# Nanobody design review: Pseudaeromonas ZapC

Target, cell division protein ZapC from Pseudaeromonas: MILLPDDQWRWCYDEGRDKLLLDLTDEMQFETAYQAKQLSPSARQSHPFSLEDASYYFHLLECIGELPFSEPERVQLVLNAIAFCRFGKPMMPQSWYFKEVGLQPQPPLLGEVFSLIAEQGHGDFLVIEPGDKASVCLFLGDRLPVAEDKCLRQSSVIKVMNNRLVPFHAVSRALMQLA

Starting nanobody, numbered sequentially along its chain: QVQLVESGGGLVQAGGSLRLSCAASGRTSIILAMGWFRQAPGKEREIVGAIRWSLGGTYYADSVRGRVTISRDYAQNTVYLQMNSLKPEDTAVYYCAAVGYQIESGSDYVERKVYWGQGTQVTVSS

This is the structural model for those sequences.
Amino acid sequence: MILLPDDQWRWCYDEGRDKLLLDLTDEMQFETAYQAKQLSPSARQSHPFSLEDASYYFHLLECIGELPFSEPERVQLVLNAIAFCRFGKPMMPQSWYFKEVGLQPQPPLLGEVFSLIAEQGHGDFLVIEPGDKASVCLFLGDRLPVAEDKCLRQSSVIKVMNNRLVPFHAVSRALMQLA
Amino acid sequence: QVQLVESGGGLVQAGGSLRLSCAASGRTSIILAMGWFRQAPGKEREIVGAIRWSLGGTYYADSVRGRVTISRDYAQNTVYLQMNSLKPEDTAVYYCAAVGYQIESGSDYVERKVYWGQGTQVTVSS
């Protein structure tokens, strides 16, 4: 059973935990992956879970619906994506962690899933803020080392130039073309 | 470089089931996706389905949807194709394929590569 947004849902910040939260019911909270240093100052205030947030919620759930996450994991990923879309600080691209792909990039769409390739491995990312040249992406996997002192965890957010994104459709099409 | 070895093909009666396996060896850390293709006599090679390697999301061609399942054993670098309710038109050579990338150490670029197995024959008798 999928969790449905309620107009009583509210974003709030917990100073003690240093985390952005979403109050769901009197007894139930969702703790996002994000701390104040990643978020705009407005994240420190209480906000309703808006109609726009609800629209994102259903769209992103559909976008990752075919991926083999449990229902709780799927909800957590989507709520984290919304939290960062609404309250995240502007980011500079950090594309040097990832290899360029030799194709001319096209801007991605919100909710598309791409692979990024680092020196030590690769992982799959959800586009949460598409851009003409660079896009903000949310890591869907458990762990991806990208540098000696930097490892991405599930729901980590990074901005990269679009020429690093390896689309799933291109991977499937490459297989089909050789058939 | 990645090598792919298929197994599990053979003769089966219509309505039966068969499970194909494809083991990847070599530099398997570069695999982004694996898939299955088939080529019937006198026809073009066609995709059967594919699986994302890291997350496990699957894709199936419409002609086989509901009758096949692709799965993986991540630890053994093996992908499987379970085929049920087999029909004579499923008779074909089945090929495993992997999409990966090639990188020279220190390069800023990658080249996408496709690797193929040698194929395994599946024959469905009526």

All structures and outcomes here are computed predictions, not measurements.

## 1. Position 109

With Y to L at position 109 in CDR3, the binder is predicted to grip the target worse. Tyrosine packs against and hydrogen-bonds to target E100. Leucine keeps only the packing, suggesting that this acidic residue prefers a polar partner.

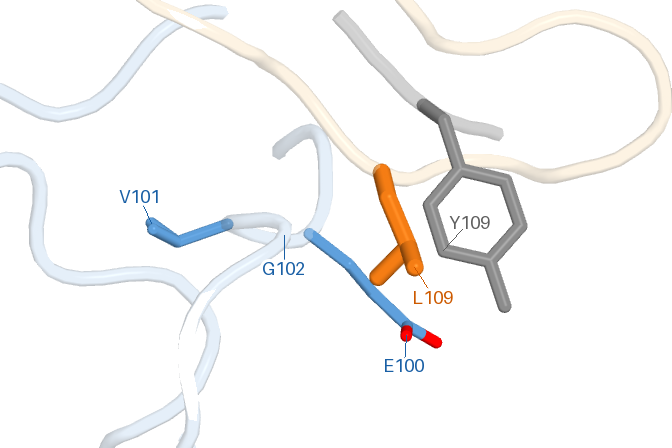
Y to L at position 109 beside target E100, V101 and G102, with the old side chain gray, the new one orange and the target's residues blue. Dashes in these pictures mark polar contacts in a single prediction; some don't hold up in repeat predictions, and the text doesn't count them.

## 2. Position 55

L to A at position 55 in CDR2 leaves the binder with much weaker predicted binding. Leucine rests against target L67, F69, D124 and L140. The candidate cannot be placed reliably, perhaps because alanine is too short to cover this mostly hydrophobic patch.

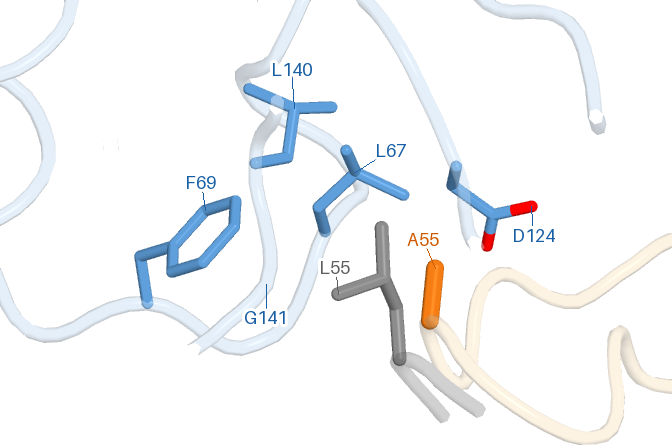
L to A at position 55, with target L67, F69, D124 and L140.

## 3. Position 108

The modelled interface after D to W at position 108 in CDR3 is far less stable. Aspartate makes a backbone-to-backbone hydrogen bond with target E100. Tryptophan could in principle keep it, but its bulk may disturb the loop, and no dependable pose emerges.

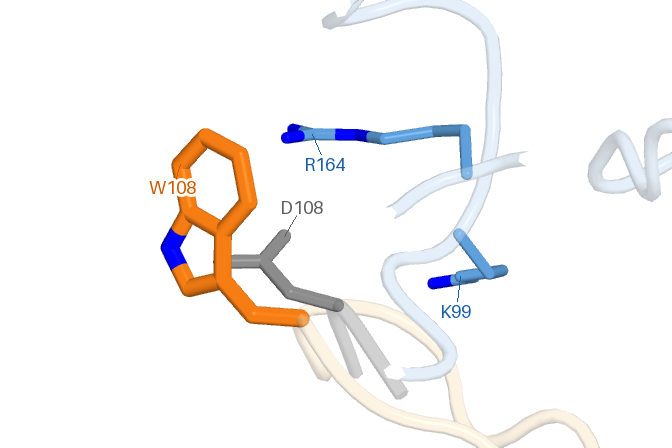
D to W at position 108, with target K99 and R164.

## 4. Position 98

Predicted engagement of the target wanes sharply with A to H at position 98 in CDR3. Alanine only grazes target L175, so lost contact hardly explains the candidate's uncertain placement. Histidine may crowd the base of the loop.

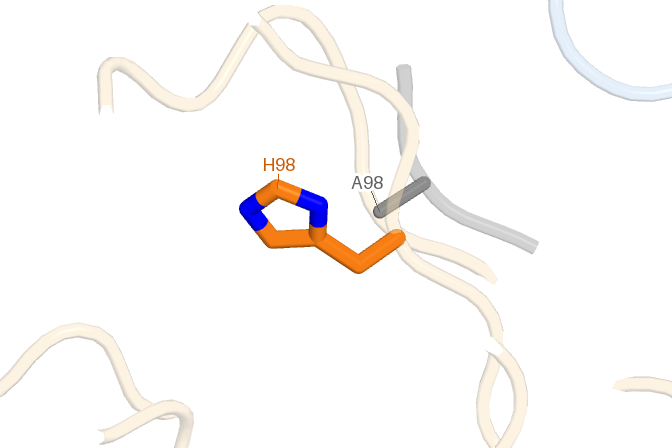
A to H at position 98, with no target residue close enough to draw.

## 5. Positions 101 and 107

Computationally, the binder carrying Y to P at position 101 and S to I at position 107 binds far less favorably than the current lead. In CDR3, Y101 lies against target I117, and S107 has a backbone hydrogen bond to target K99. The candidate's pose is unresolved, and neither change can be blamed separately.

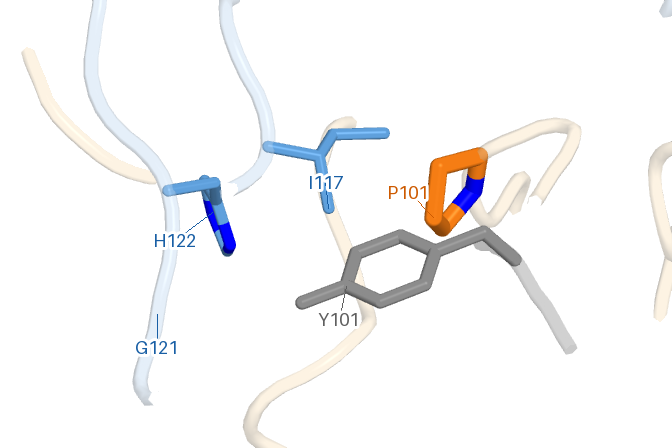
Y to P at position 101, overlaid on the earlier pose, with target I117, G121 and H122.

## 6. Position 110

If V to Y at position 110 is built into CDR3, the target is expected to find the binder a looser partner. Valine nestles against target K99, V101 and I117 while its backbone bonds to that of E100. Tyrosine may be too large here, though the pose is too uncertain to tell.

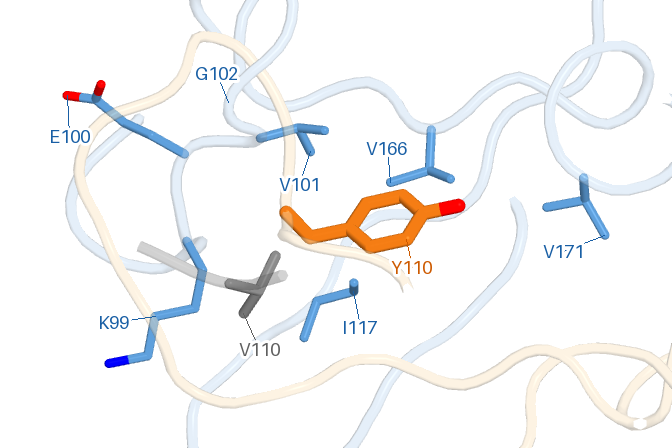
V to Y at position 110, overlaid on the earlier pose, with target K99, E100, V101 and I117.

## 7. Position 110

With V to N at position 110, the predicted grip is far worse. The model finds no convincing pose. Asparagine is close to valine in size, so its polar amide probably suits the nonpolar target V101 and I117 poorly.

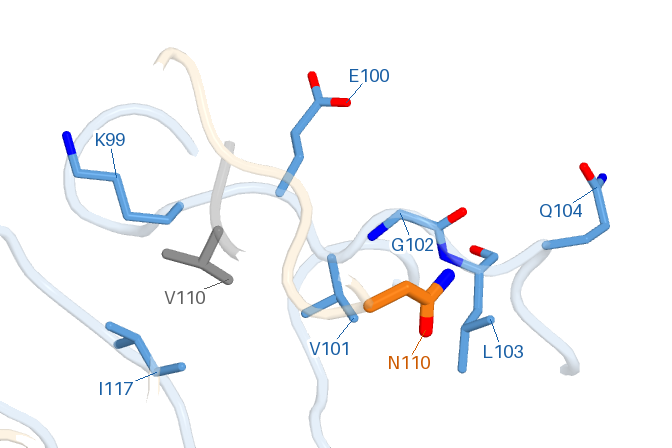
V to N at position 110, overlaid on the earlier pose, with target K99, E100, V101 and I117.

## 8. Positions 33 and 55

A to L at position 33 and L to H at position 55 leave the binder with far looser computed binding. A33 in CDR1 just brushes target V171, while L55 covers the target patch around F69. Added bulk at the first or polarity at the second could explain the unsettled pose.

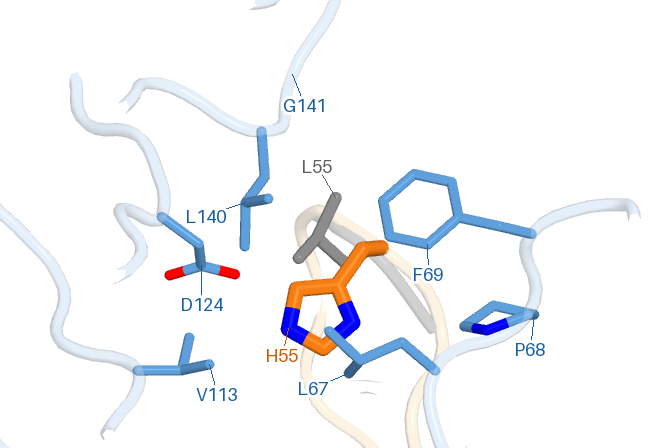
L to H at position 55, overlaid on the earlier pose, with target L67, F69, D124 and L140.

## 9. Position 110

The modelled interface after V to A at position 110 is more stable, and this candidate becomes the current lead. Alanine keeps the packing on target K99 and the backbone bond to E100 but gives up V101 and I117. Binder Y101 now reaches target V101, binder L32 meets V171, and binder R52 bonds to the F168 backbone, although binder F37 leaves M176. Given the tyrosine and asparagine results, a small nonpolar residue seems to let its neighbors settle best.

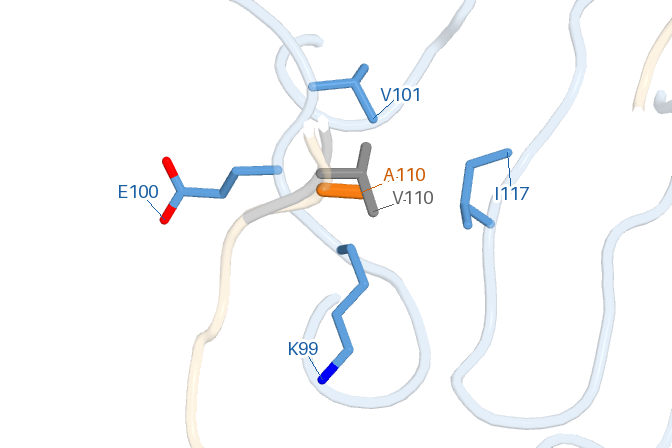
V to A at position 110, with target K99, E100, V101 and I117.

## 10. Position 99

Predicted engagement stays about the same with V to L at position 99 in CDR3, so the current lead stands. Leucine keeps target L175 and trades V171 for A174, while binder R52 picks up V171. This helical face appears to accept either aliphatic residue.

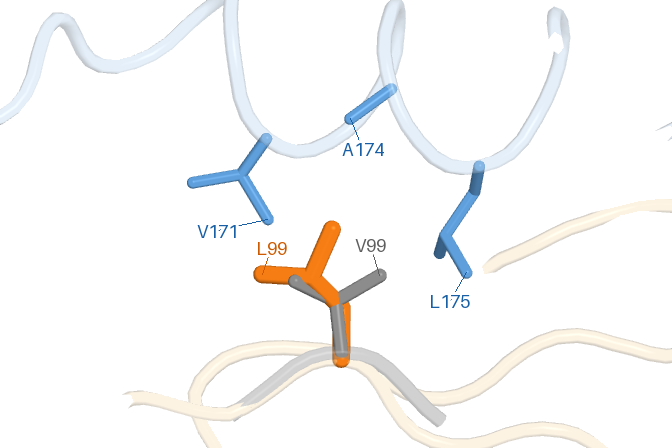
V to L at position 99, with target V171, A174 and L175.

## 11. Position 29

Computationally, the binder carrying S to I at position 29 in CDR1 binds far less favorably than the current lead. Serine skims target Q120, G121 and H122, whereas isoleucine holds no consistent contact. Binder I30 newly packs against target I117, G121 and H122, hinting at a loop shift, but the contacts do not explain so large a loss.

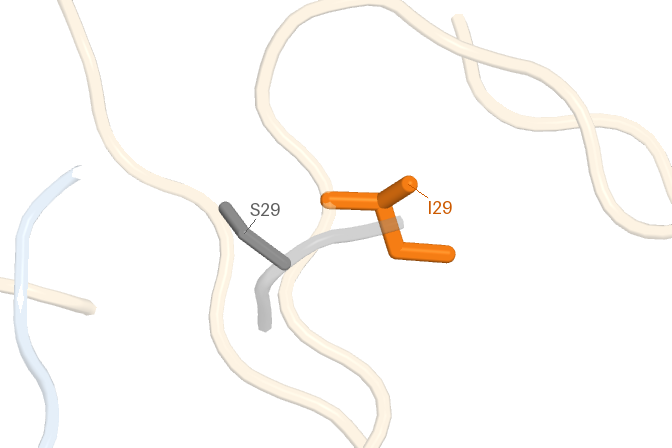
S to I at position 29, with the old binder overlaid on the new pose and no target residue close enough to draw.

## 12. Position 109

If Y to R at position 109 is introduced, the target is expected to find the binder a much tighter partner, making this the current lead. Tyrosine packs against target E100, while arginine only grazes K99 and E100. Elsewhere, binder A33 meets target V171, binder R45 bonds to the L178 backbone, and the binder's L55 backbone bonds to D124. Attraction to E100, which leucine could not offer, may contribute, though this pose shows no salt bridge between them.

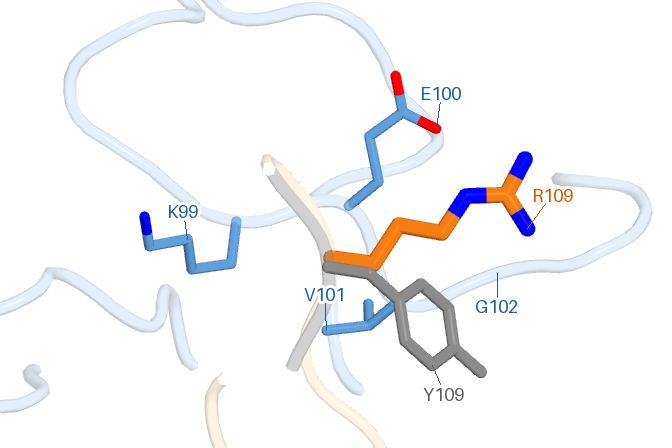
Y to R at position 109, with target K99, E100, V101 and G102.

## 13. Positions 32 and 54

With L to P at position 32 in CDR1 and S to D at position 54 in CDR2, the binder is predicted to grip worse. Proline retains target H122 and V171 but loses I117. Aspartate packs against and hydrogen-bonds to H122, which serine scarcely reaches. The lost packing or a new negative charge near target D124 may outweigh that bond.

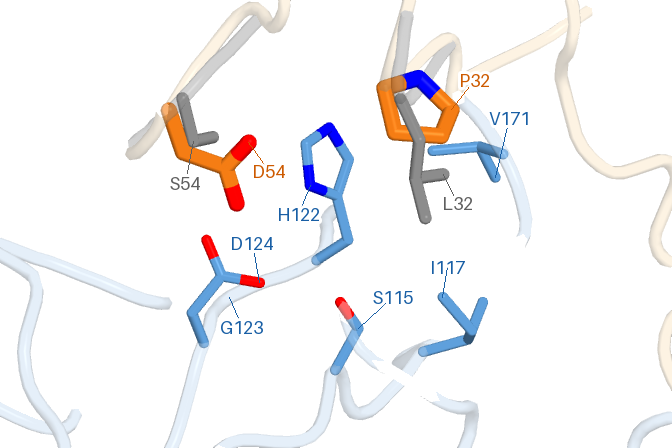
L to P at position 32 and S to D at position 54, with target I117, H122, D124 and V171.

## 14. Position 101

Y to D at position 101 leaves the binder with much weaker modelled binding. The ring covers target V101, I117 and V166. A short, charged side chain likely suits this hydrophobic surface poorly, and the candidate has no trustworthy pose.

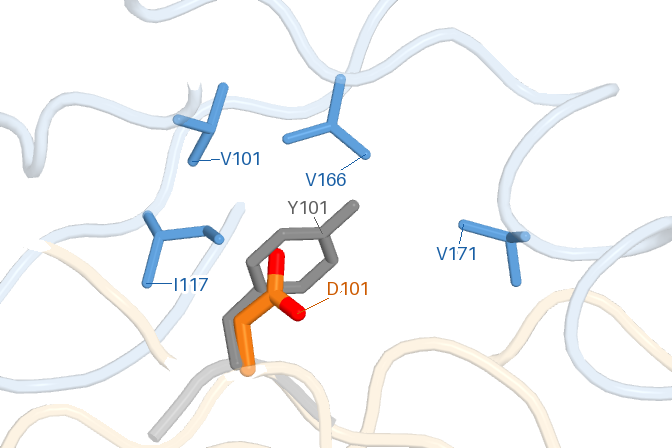
Y to D at position 101, with target V101, I117, V166 and V171.

## 15. Position 55

The predicted interface after L to F at position 55 is less stable. Phenylalanine keeps leucine's packing on target F69, D124 and L140 and adds L67 and P68. However, the backbone bond to D124 disappears, as does the bond from binder R45 to target L178. Since alanine also fails to match it, leucine's size and shape seem to fit best.

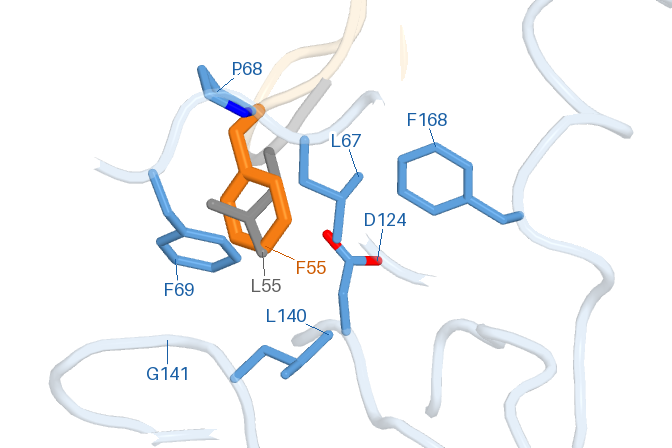
L to F at position 55, with target L67, P68, F69, D124 and L140.

## 16. Position 103

Computed engagement falls steeply with I to K at position 103 in CDR3. Both residues pack against target K99 and E119, and lysine adds a bond to the E119 backbone. Yet binder R27 loses its salt bridge and hydrogen bond to E119, and binder L32 leaves target I117. Lysine may compete with R27 for the same partner.

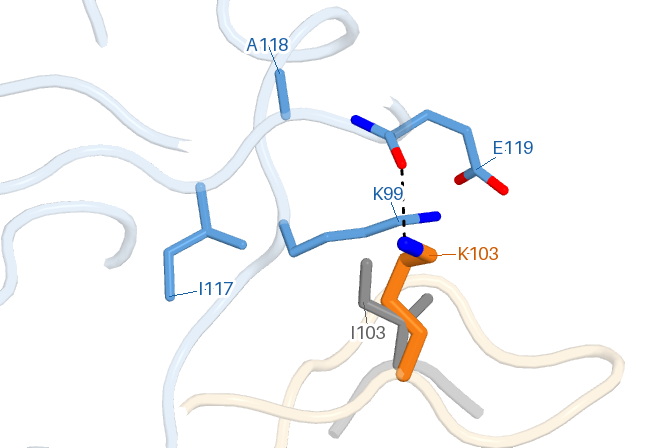
I to K at position 103, with target K99, I117, A118 and E119.

## 17. Position 107

Computationally, the binder carrying S to W at position 107 binds far less favorably than the current lead. Serine's backbone bond to target K99 gives way to a glancing contact. Binder A33 also loses target V171, and binder L55 its bond to D124, so the large ring may unseat more than its own loop.

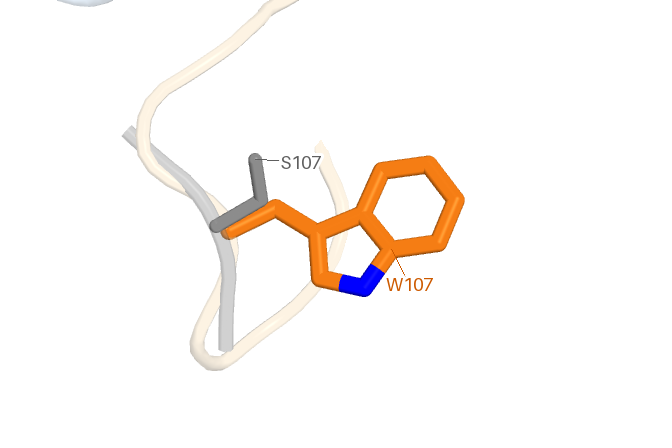
S to W at position 107, with no target residue close enough to draw.

## 18. Positions 53 and 57

If W to L at position 53 and G to S at position 57 enter CDR2, the target is expected to find the binder a tighter partner, and this candidate becomes the current lead. Leucine drops tryptophan's faint contact with target H122, while serine lightly meets L67, P68 and F168, where glycine had no lasting contact. Binder R52 gains target V171 and a hydrogen bond to S172, and binder L55 gains L67 but loses its bond to D124. Binder A33 leaves V171. The benefit may come from reseating CDR2, and neither change can be credited alone.

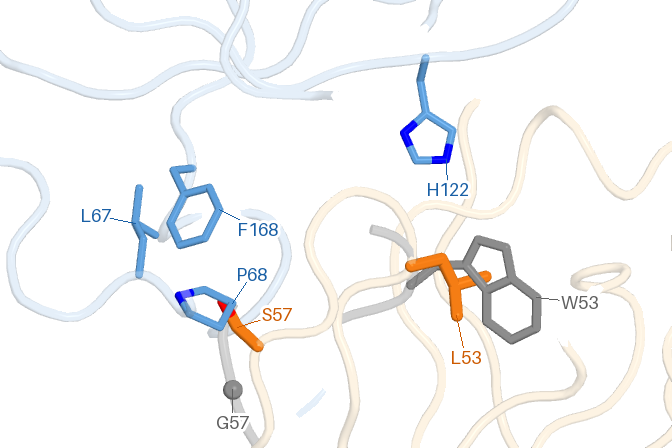
W to L at position 53 and G to S at position 57, with target L67, P68, H122 and F168.

## The resulting design

The best design overall: QVQLVESGGGLVQAGGSLRLSCAASGRTSIILAMGWFRQAPGKEREIVGAIRLSLGSTYYADSVRGRVTISRDYAQNTVYLQMNSLKPEDTAVYYCAAVGYQIESGSDRAERKVYWGQGTQVTVSS

It carries L53, S57, R109 and A110 and is predicted to bind far better than the start. In its confidently modelled interface, binder R109 forms a salt bridge with target E100.

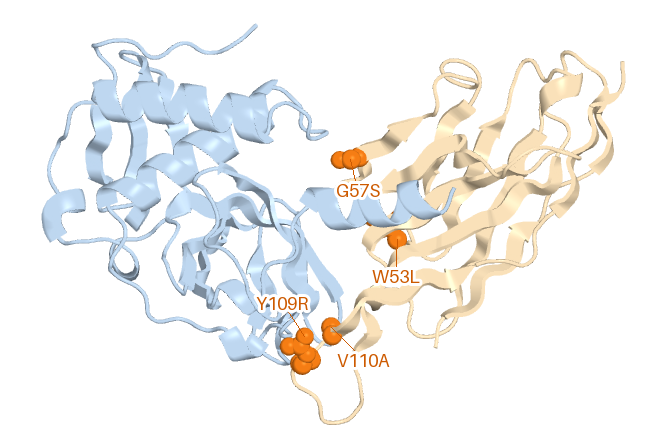
The final complex, with the target pale blue, the binder pale orange and the changed side chains as orange spheres.

## What ZapC favors in a binder

The predictions favor hydrophobic cover on three target surfaces: binder L55 on the L67, F69 and L140 patch, binder Y101 on V101, I117 and V166, and valine or leucine at binder position 99 on the V171 to L175 helical face. Framework F37, I47 and W116, though untested, extend that cover toward the target's C terminus.

Along target K99 and E100, they favor backbone hydrogen bonds from binder positions 107, 108 and 110, with arginine at 109 and a small nonpolar residue at 110. Binder R27 and R52, also untested, pair with target E119 and D124. In CDR2, L53 and S57 are favored as a pair.

The predictions disfavor added bulk at binder positions 29, 98, 107, 108 and 110, shrinking or enlarging L55, aspartate at 101, asparagine at 110 and lysine at 103. An added contact is a poor guide when established bonds elsewhere are lost with it.